# Fitting a helical minibinder to a DUF3990 domain-containing protein

The binding site on this DUF3990 domain-containing protein posed a problem of mixed chemistry. Aliphatic and aromatic side chains lay beside arginine on its helices, while the neighbouring loops were rich in carboxylates. A partner had to cover nonpolar surface while compensating any polar groups that it took out of water.

All structures and outcomes here were computed, so each gain or loss in binding was a prediction rather than a measurement.

Target sequence: MEKQNLFTEEELAKVTDEAERKHLIECAQDKSKIDMKYMEIMSKYDLWEKGKRSRYFHATTHENAKKIMQDGVIRKGMDGGVYICKQPLEAARFVAIRGHETGTIFEVELEERKIVEAHDHNEAFFGCKAYMYMDDIPTAKIVKMSRYSTEQEDDKE

Starting minibinder, 89 residues: MTLEEVMLKIIANPKALEKLRKIGKKVSERLARKVDRLASRAKNTSDPEKIARNADMLILLAIVIYMKLYGGKISPQQIFQKLRNLLKN

This is the structural model for those sequences.
Amino acid sequence: MEKQNLFTEEELAKVTDEAERKHLIECAQDKSKIDMKYMEIMSKYDLWEKGKRSRYFHATTHENAKKIMQDGVIRKGMDGGVYICKQPLEAARFVAIRGHETGTIFEVELEERKIVEAHDHNEAFFGCKAYMYMDDIPTAKIVKMSRYSTEQEDDKE
Amino acid sequence: MTLEEVMLKIIANPKALEKLRKIGKKVSERLARKVDRLASRAKNTSDPEKIARNADMLILLAIVIYMKLYGGKISPQQIFQKLRNLLKN
């Protein structure tokens, strides 16, 4: 029996429409089911700005990371969100697939209610799940910035 | 098999690792040396976290090697299949 911890019992009780409440529970149990109906319900009952935050990772090139820090925001793309992963080197694979040997990893603290499982067919073949945050990520939500490089090994530092 | 499991098998298989090094060499001698360096770091430690970290770094390097070799005309699925094929005789 699957449990969910995205919404409290009190919050679910306030969603008086049974079909809407059931849909929220299904989405909380399986983020791949999050859709436009989920977004409508979340807005109707004012649920967006509450709930758990968790650590996720977004990787990009050094050049774009500099622009992000100058702009103060990681902007969502044409897909309506920002791609994120559960592990830092999983996120780095999306930079490597563009041919880059180095990149910047942002560790971000994000609201779980705004995270959907990405349906990118290529992530399944890389053996990791990708997620999408359904809003821009202000740099204020970055808790750590690190770099990775396949060009050097640092055993003495 | 996951990509991590495939890479660990490649590291442990001298013939497979040599194939990956040669593929890296087609792009550059520097990348071939990096293959050897990362594999050596994974083999020269008994710390599971360090083994996994070096295997992950070698995965990143392998992705870069295939992307450079094919001029960006290769999918992640194709890269994964090519890595699995390195384990075959």

Each variant was made from the best design so far and compared with it.

## L3A and M67K

Leu3, in binder helix 1, lay against target Phe126, and Met67, in helix 4, against target Ile97. With alanine and lysine in their respective places, the variant was predicted to bind more tightly, and both changes were carried forward.

Lys67 still touched Ile97, presumably through its methylene groups, whereas Ala3 only grazed the target. The salt bridge from binder Glu4 to target Arg93 disappeared. These contacts did not explain the gain, and neither change could be credited alone.

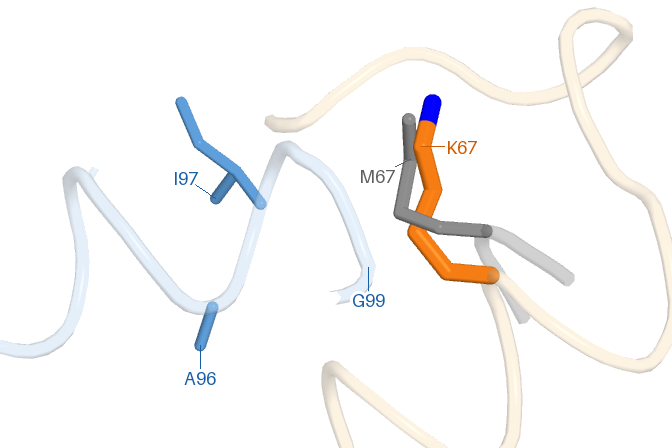
M67K beside target Ala96, Ile97 and Gly99, with the old side chain gray, the new one orange and target residues blue. Throughout, dashed lines are the polar contacts of just the one model drawn; only those that persist from model to model count as bonds in the text.

## I59W and K68A

In binder helix 4, tryptophan replaced Ile59, which rested on target Arg93, and alanine replaced Lys68, which formed a salt bridge with target Glu101. Predicted affinity was far lower, and the pair was set aside.

No reliable bound structure emerged. Crowding by the indole, loss of the ion pair, or both could have been responsible.

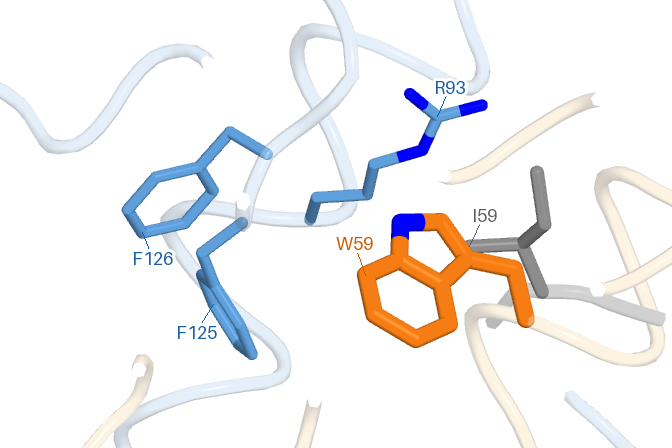
I59W with target Arg93, Phe125 and Phe126.

## K67Y

Binder Lys67, in contact with target Ile97, became tyrosine. This change was predicted to be beneficial and was retained.

Tyr67 spread across target Ile97, Arg98 and Gly99, suggesting that its broad ring covered the end of this helix better than a flexible lysine. Elsewhere, binder Ala3 and Ile63 gained contact with target Phe126, the former also through a backbone hydrogen bond.

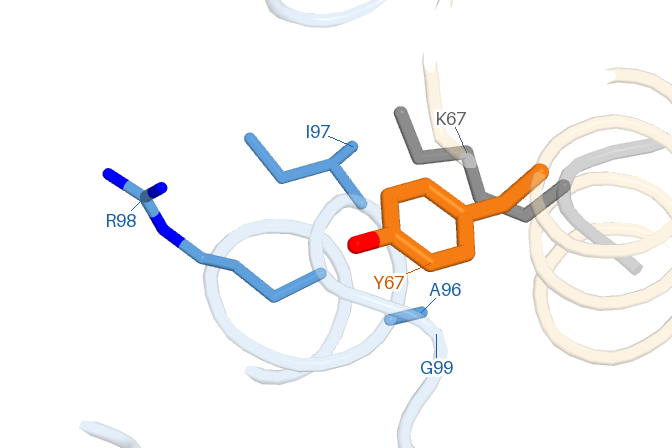
K67Y with target Ala96, Ile97, Arg98 and Gly99.

## P76D

Pro76, in binder helix 5, sat against target Ile97, Ala124 and Phe126. Its change to aspartate was predicted to be severely damaging, so proline stayed.

Asp76 lay among target Ile97, Phe125 and Phe126. Its carboxylate probably lost hydration there without finding a polar partner in return.

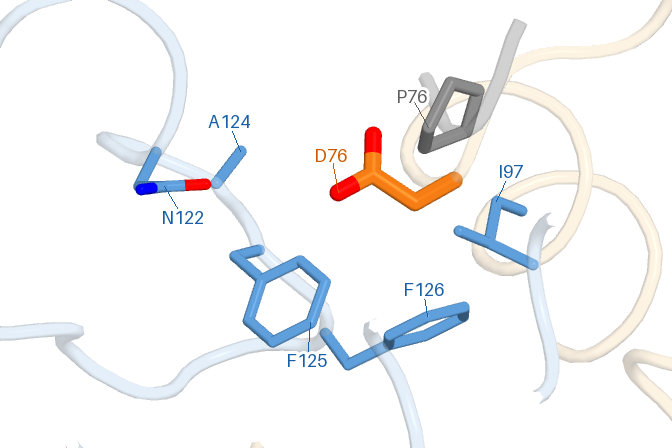
P76D with target Ile97, Asn122, Ala124, Phe125 and Phe126.

## P76E

The same binder proline, on its nonpolar patch, was next changed to glutamate. The variant was predicted to bind more weakly and was not kept.

Glu76 had the same nonpolar neighbours as aspartate but also formed a hydrogen bond with target His121. The extra methylene may have let the carboxylate recover part of its desolvation cost, consistent with the smaller penalty.

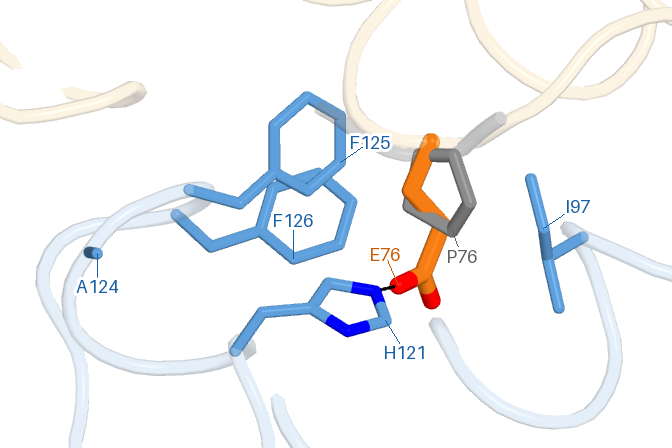
P76E with target Ile97, His121, Ala124, Phe125 and Phe126.

## L61K and V64Q

Leu61 of binder helix 4 touched target Thr150, while Val64 met target Ala96, Gly99 and Glu101. Changing them to lysine and glutamine gave a much poorer predicted binder, which was dropped.

The complex could not be modelled with confidence. Longer, polar side chains plausibly disrupted a close-fitting nonpolar face, although their separate effects remained unknown.

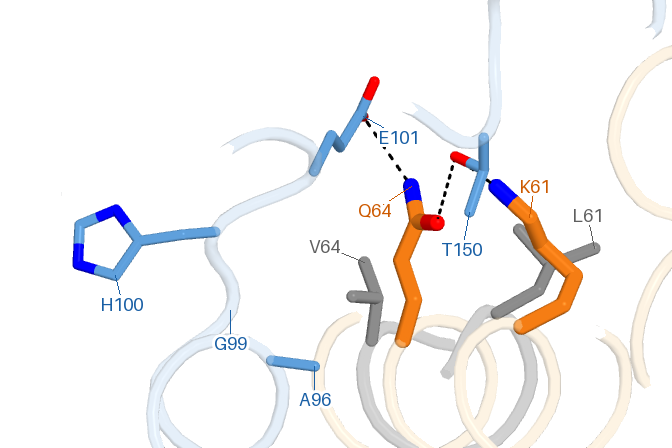
V64Q and L61K with target Ala96, Gly99, His100, Glu101 and Thr150.

## L60P

Proline replaced Leu60, which nestled against target Ala92, Arg93 and Tyr148 from the middle of binder helix 4. The change was predicted to be strongly deleterious, and leucine remained.

No dependable binding geometry was found. Proline lacks the amide hydrogen needed within a helix, so it probably distorted the backbone as well as removing leucine's packing.

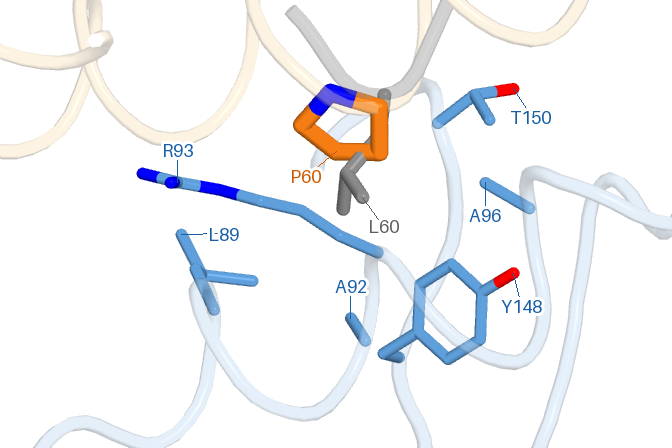
L60P with target Leu89, Ala92, Arg93, Ala96, Tyr148 and Thr150.

## R30Y and M57N

Arg30 of binder helix 3, paired with target Glu101, became tyrosine. Met57 of helix 4, which touched target Leu89, Ser149 and Thr150, became asparagine. Predicted affinity was much lower, and neither change was adopted.

The binder's placement was too uncertain for contacts to be assigned. This variant alone could not distinguish the loss of a salt bridge from the loss of methionine's nonpolar reach.

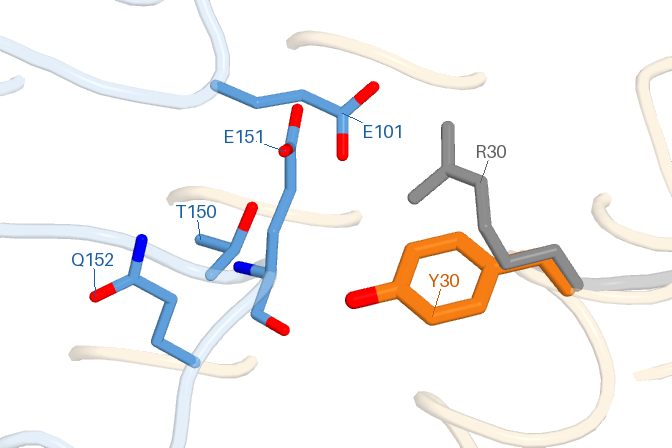
R30Y, with the variant laid onto the earlier design's pose, beside target Glu101, Thr150, Glu151 and Gln152.

## L31K

Leu31, in binder helix 3, only brushed target Glu101. Lysine here was predicted to be advantageous, and the variant became the best design so far.

Lys31 formed a salt bridge with Glu101, which binder Arg30 relinquished, and a hydrogen bond to the backbone of target Thr150. Binder Lys34 gained a hydrogen bond to the backbone of target Ser149, and binder Ala3 shifted from target Phe126 to Gly127. The likely benefit was an ammonium group placed where it could serve both a carboxylate and a carbonyl.

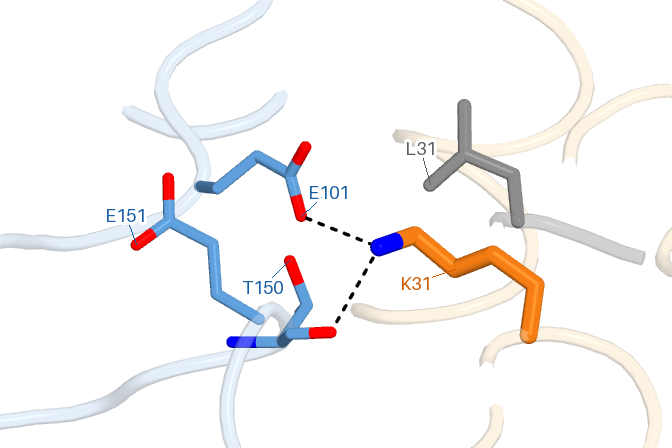
L31K with target Glu101, Thr150 and Glu151.

## I63W

Ile63 of binder helix 4 fitted against target Arg93, Ala96 and Ile97. With tryptophan there, the design was predicted to bind far more weakly, so isoleucine was kept.

Modelling gave no trustworthy complex. The indole was probably too large for the space between the binder and target helices.

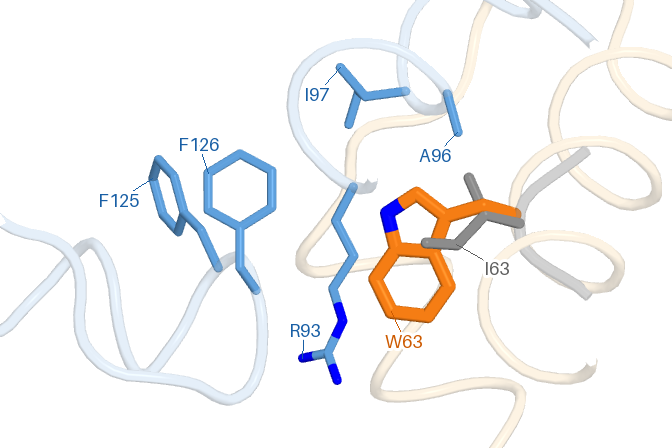
I63W with target Arg93, Ala96, Ile97, Phe125 and Phe126.

## Q77F

Gln77, in binder helix 5, leaned on target Phe125. A change to phenylalanine was predicted to be neutral and was not carried forward.

Phe77 made only glancing contact with target Ala124 and Phe125. Placing two aromatic rings near each other was apparently not enough to make them pack.

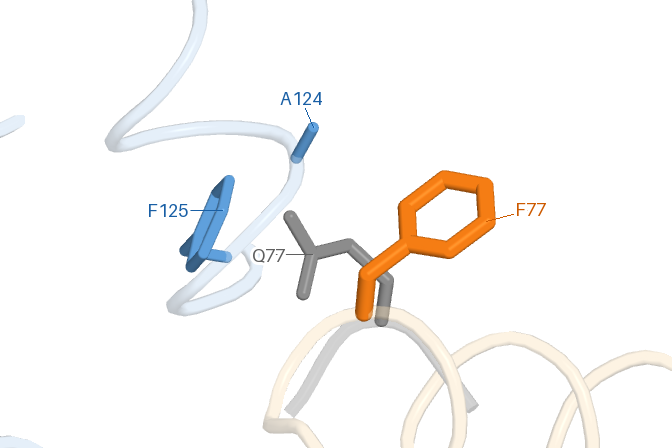
Q77F with target Ala124 and Phe125.

## R30Y

Binder Arg30, by now only skimming target Glu151 and Glu153, was changed to tyrosine on its own. Predicted affinity was essentially unchanged, and arginine stayed.

Tyr30 lay along target Glu151, Gln152 and Asp155 and hydrogen-bonded to the Glu151 backbone, while binder Lys34 lost its bond to Gln152. This tolerance pointed to M57N as the likelier cause of the earlier pair's loss, though Lys31 had since taken over the Glu101 salt bridge, making the comparison imperfect.

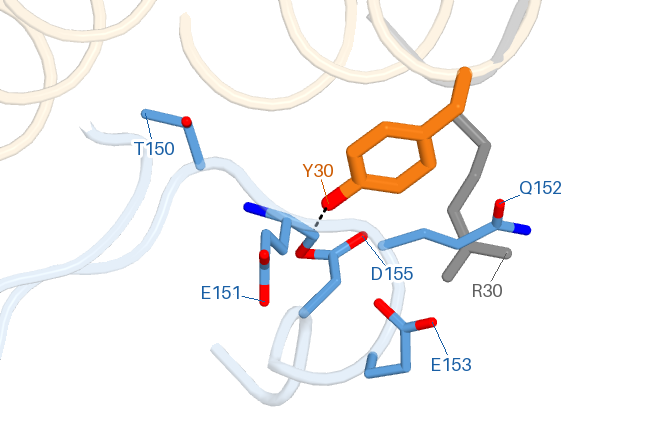
R30Y with target Thr150, Glu151, Gln152, Glu153 and Asp155.

## P76M

Methionine replaced binder Pro76, which at this stage touched target Ile97 and Phe125. The change was predicted to be tolerated, without a gain, and was not adopted.

Met76 reached target Arg93, Phe94, Ile97 and Phe126. Taken with the two acidic variants, this suggested that nonpolar character mattered more here than the proline ring itself.

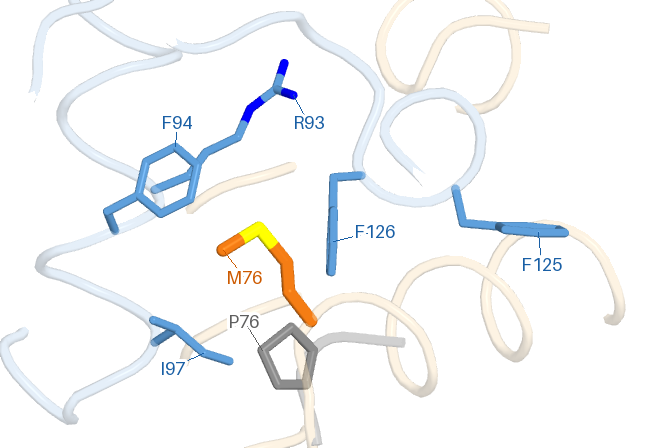
P76M with target Arg93, Phe94, Ile97, Phe125 and Phe126.

## K50Y

Lys50, in binder helix 4, had no persistent contact with the target. The tyrosine variant was predicted to bind about equally well, and lysine was left in place.

Tyr50 likewise found no lasting partner, as expected of a position outside the interface.

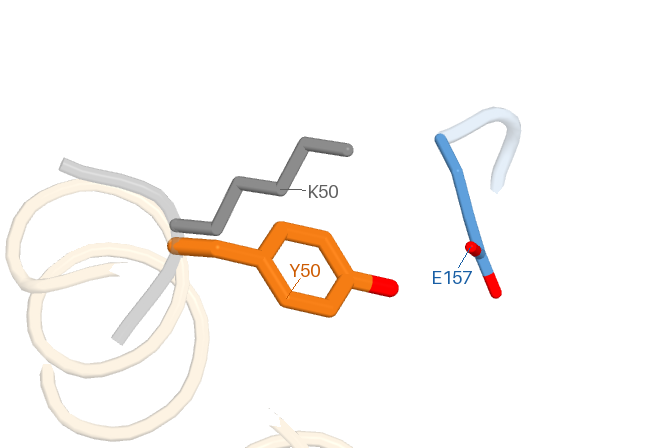
K50Y with target Glu157.

## K34L and Y67L

Binder Lys34 donated hydrogen bonds to the backbone of target Ser149 and Gln152. Binder Tyr67 covered target Ile97, Arg98 and Gly99 and hydrogen-bonded to the Arg98 backbone. Changing both to leucine was predicted to be neutral, and the best design so far stood.

Leu34 lay against target Glu151, Gln152 and Glu153, while Leu67 kept only Ile97. New packing may have offset the lost hydrogen bonds, or those bonds may have been worth little in competition with water.

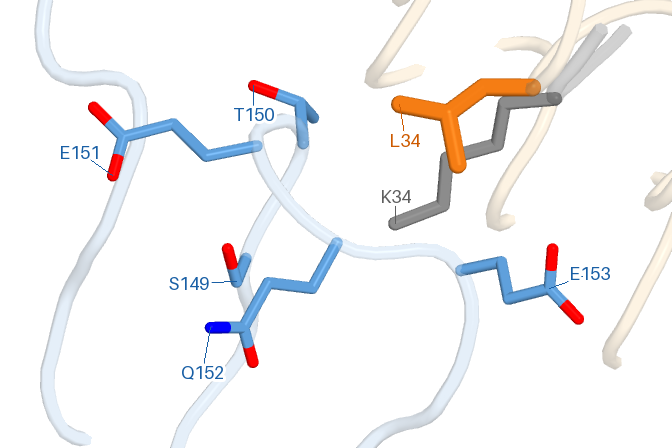
K34L with target Ser149, Thr150, Glu151, Gln152 and Glu153.

## The design carrying L3A, L31K and M67Y

The best design overall combined L3A, L31K and M67Y, the last reached by way of lysine. It was predicted to bind far more tightly than the start, with a confidently modelled interface.

Final sequence: MTAEEVMLKIIANPKALEKLRKIGKKVSERKARKVDRLASRAKNTSDPEKIARNADMLILLAIVIYYKLYGGKISPQQIFQKLRNLLKN

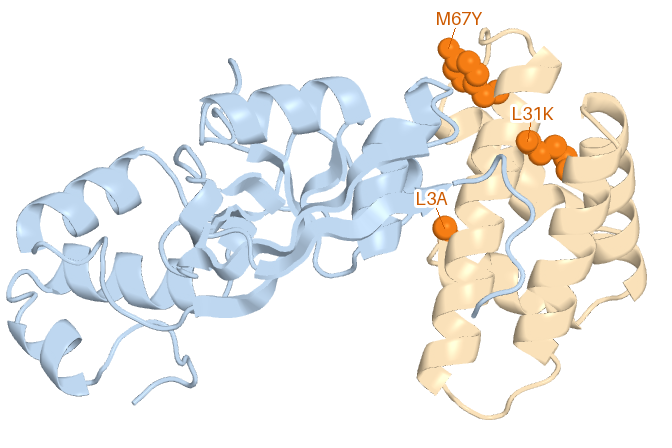
The final complex, with the target pale blue, the binder pale orange and side chains that differ from the start as orange spheres.

The predictions favored a nonpolar face on binder helix 4, where Met57, Ile59, Leu60, Leu61, Ile63 and Val64 covered the target from Leu89 to Ile97 and around Thr150. Around this core, they favored lysine over leucine at binder position 31, beside target Glu101, and tyrosine over lysine at 67, although leucine served there in combination with K34L. Position 76 suited proline or methionine against target Ile97 and the nearby phenylalanines. Salt bridges from binder Asp56 to target Arg93 and from binder Lys68 to target Glu101 flanked the core, but neither was tested alone.

The predictions disfavored carboxylates at binder position 76, proline at 60 and tryptophan at 63, as well as paired changes that brought bulk or polarity into the helix 4 face. Aromatic rings at peripheral positions 30, 50 and 77 offered no predicted gain. Overall, they favored an intact helix with moderately sized nonpolar side chains at the centre, and positive charge within reach of target Glu101.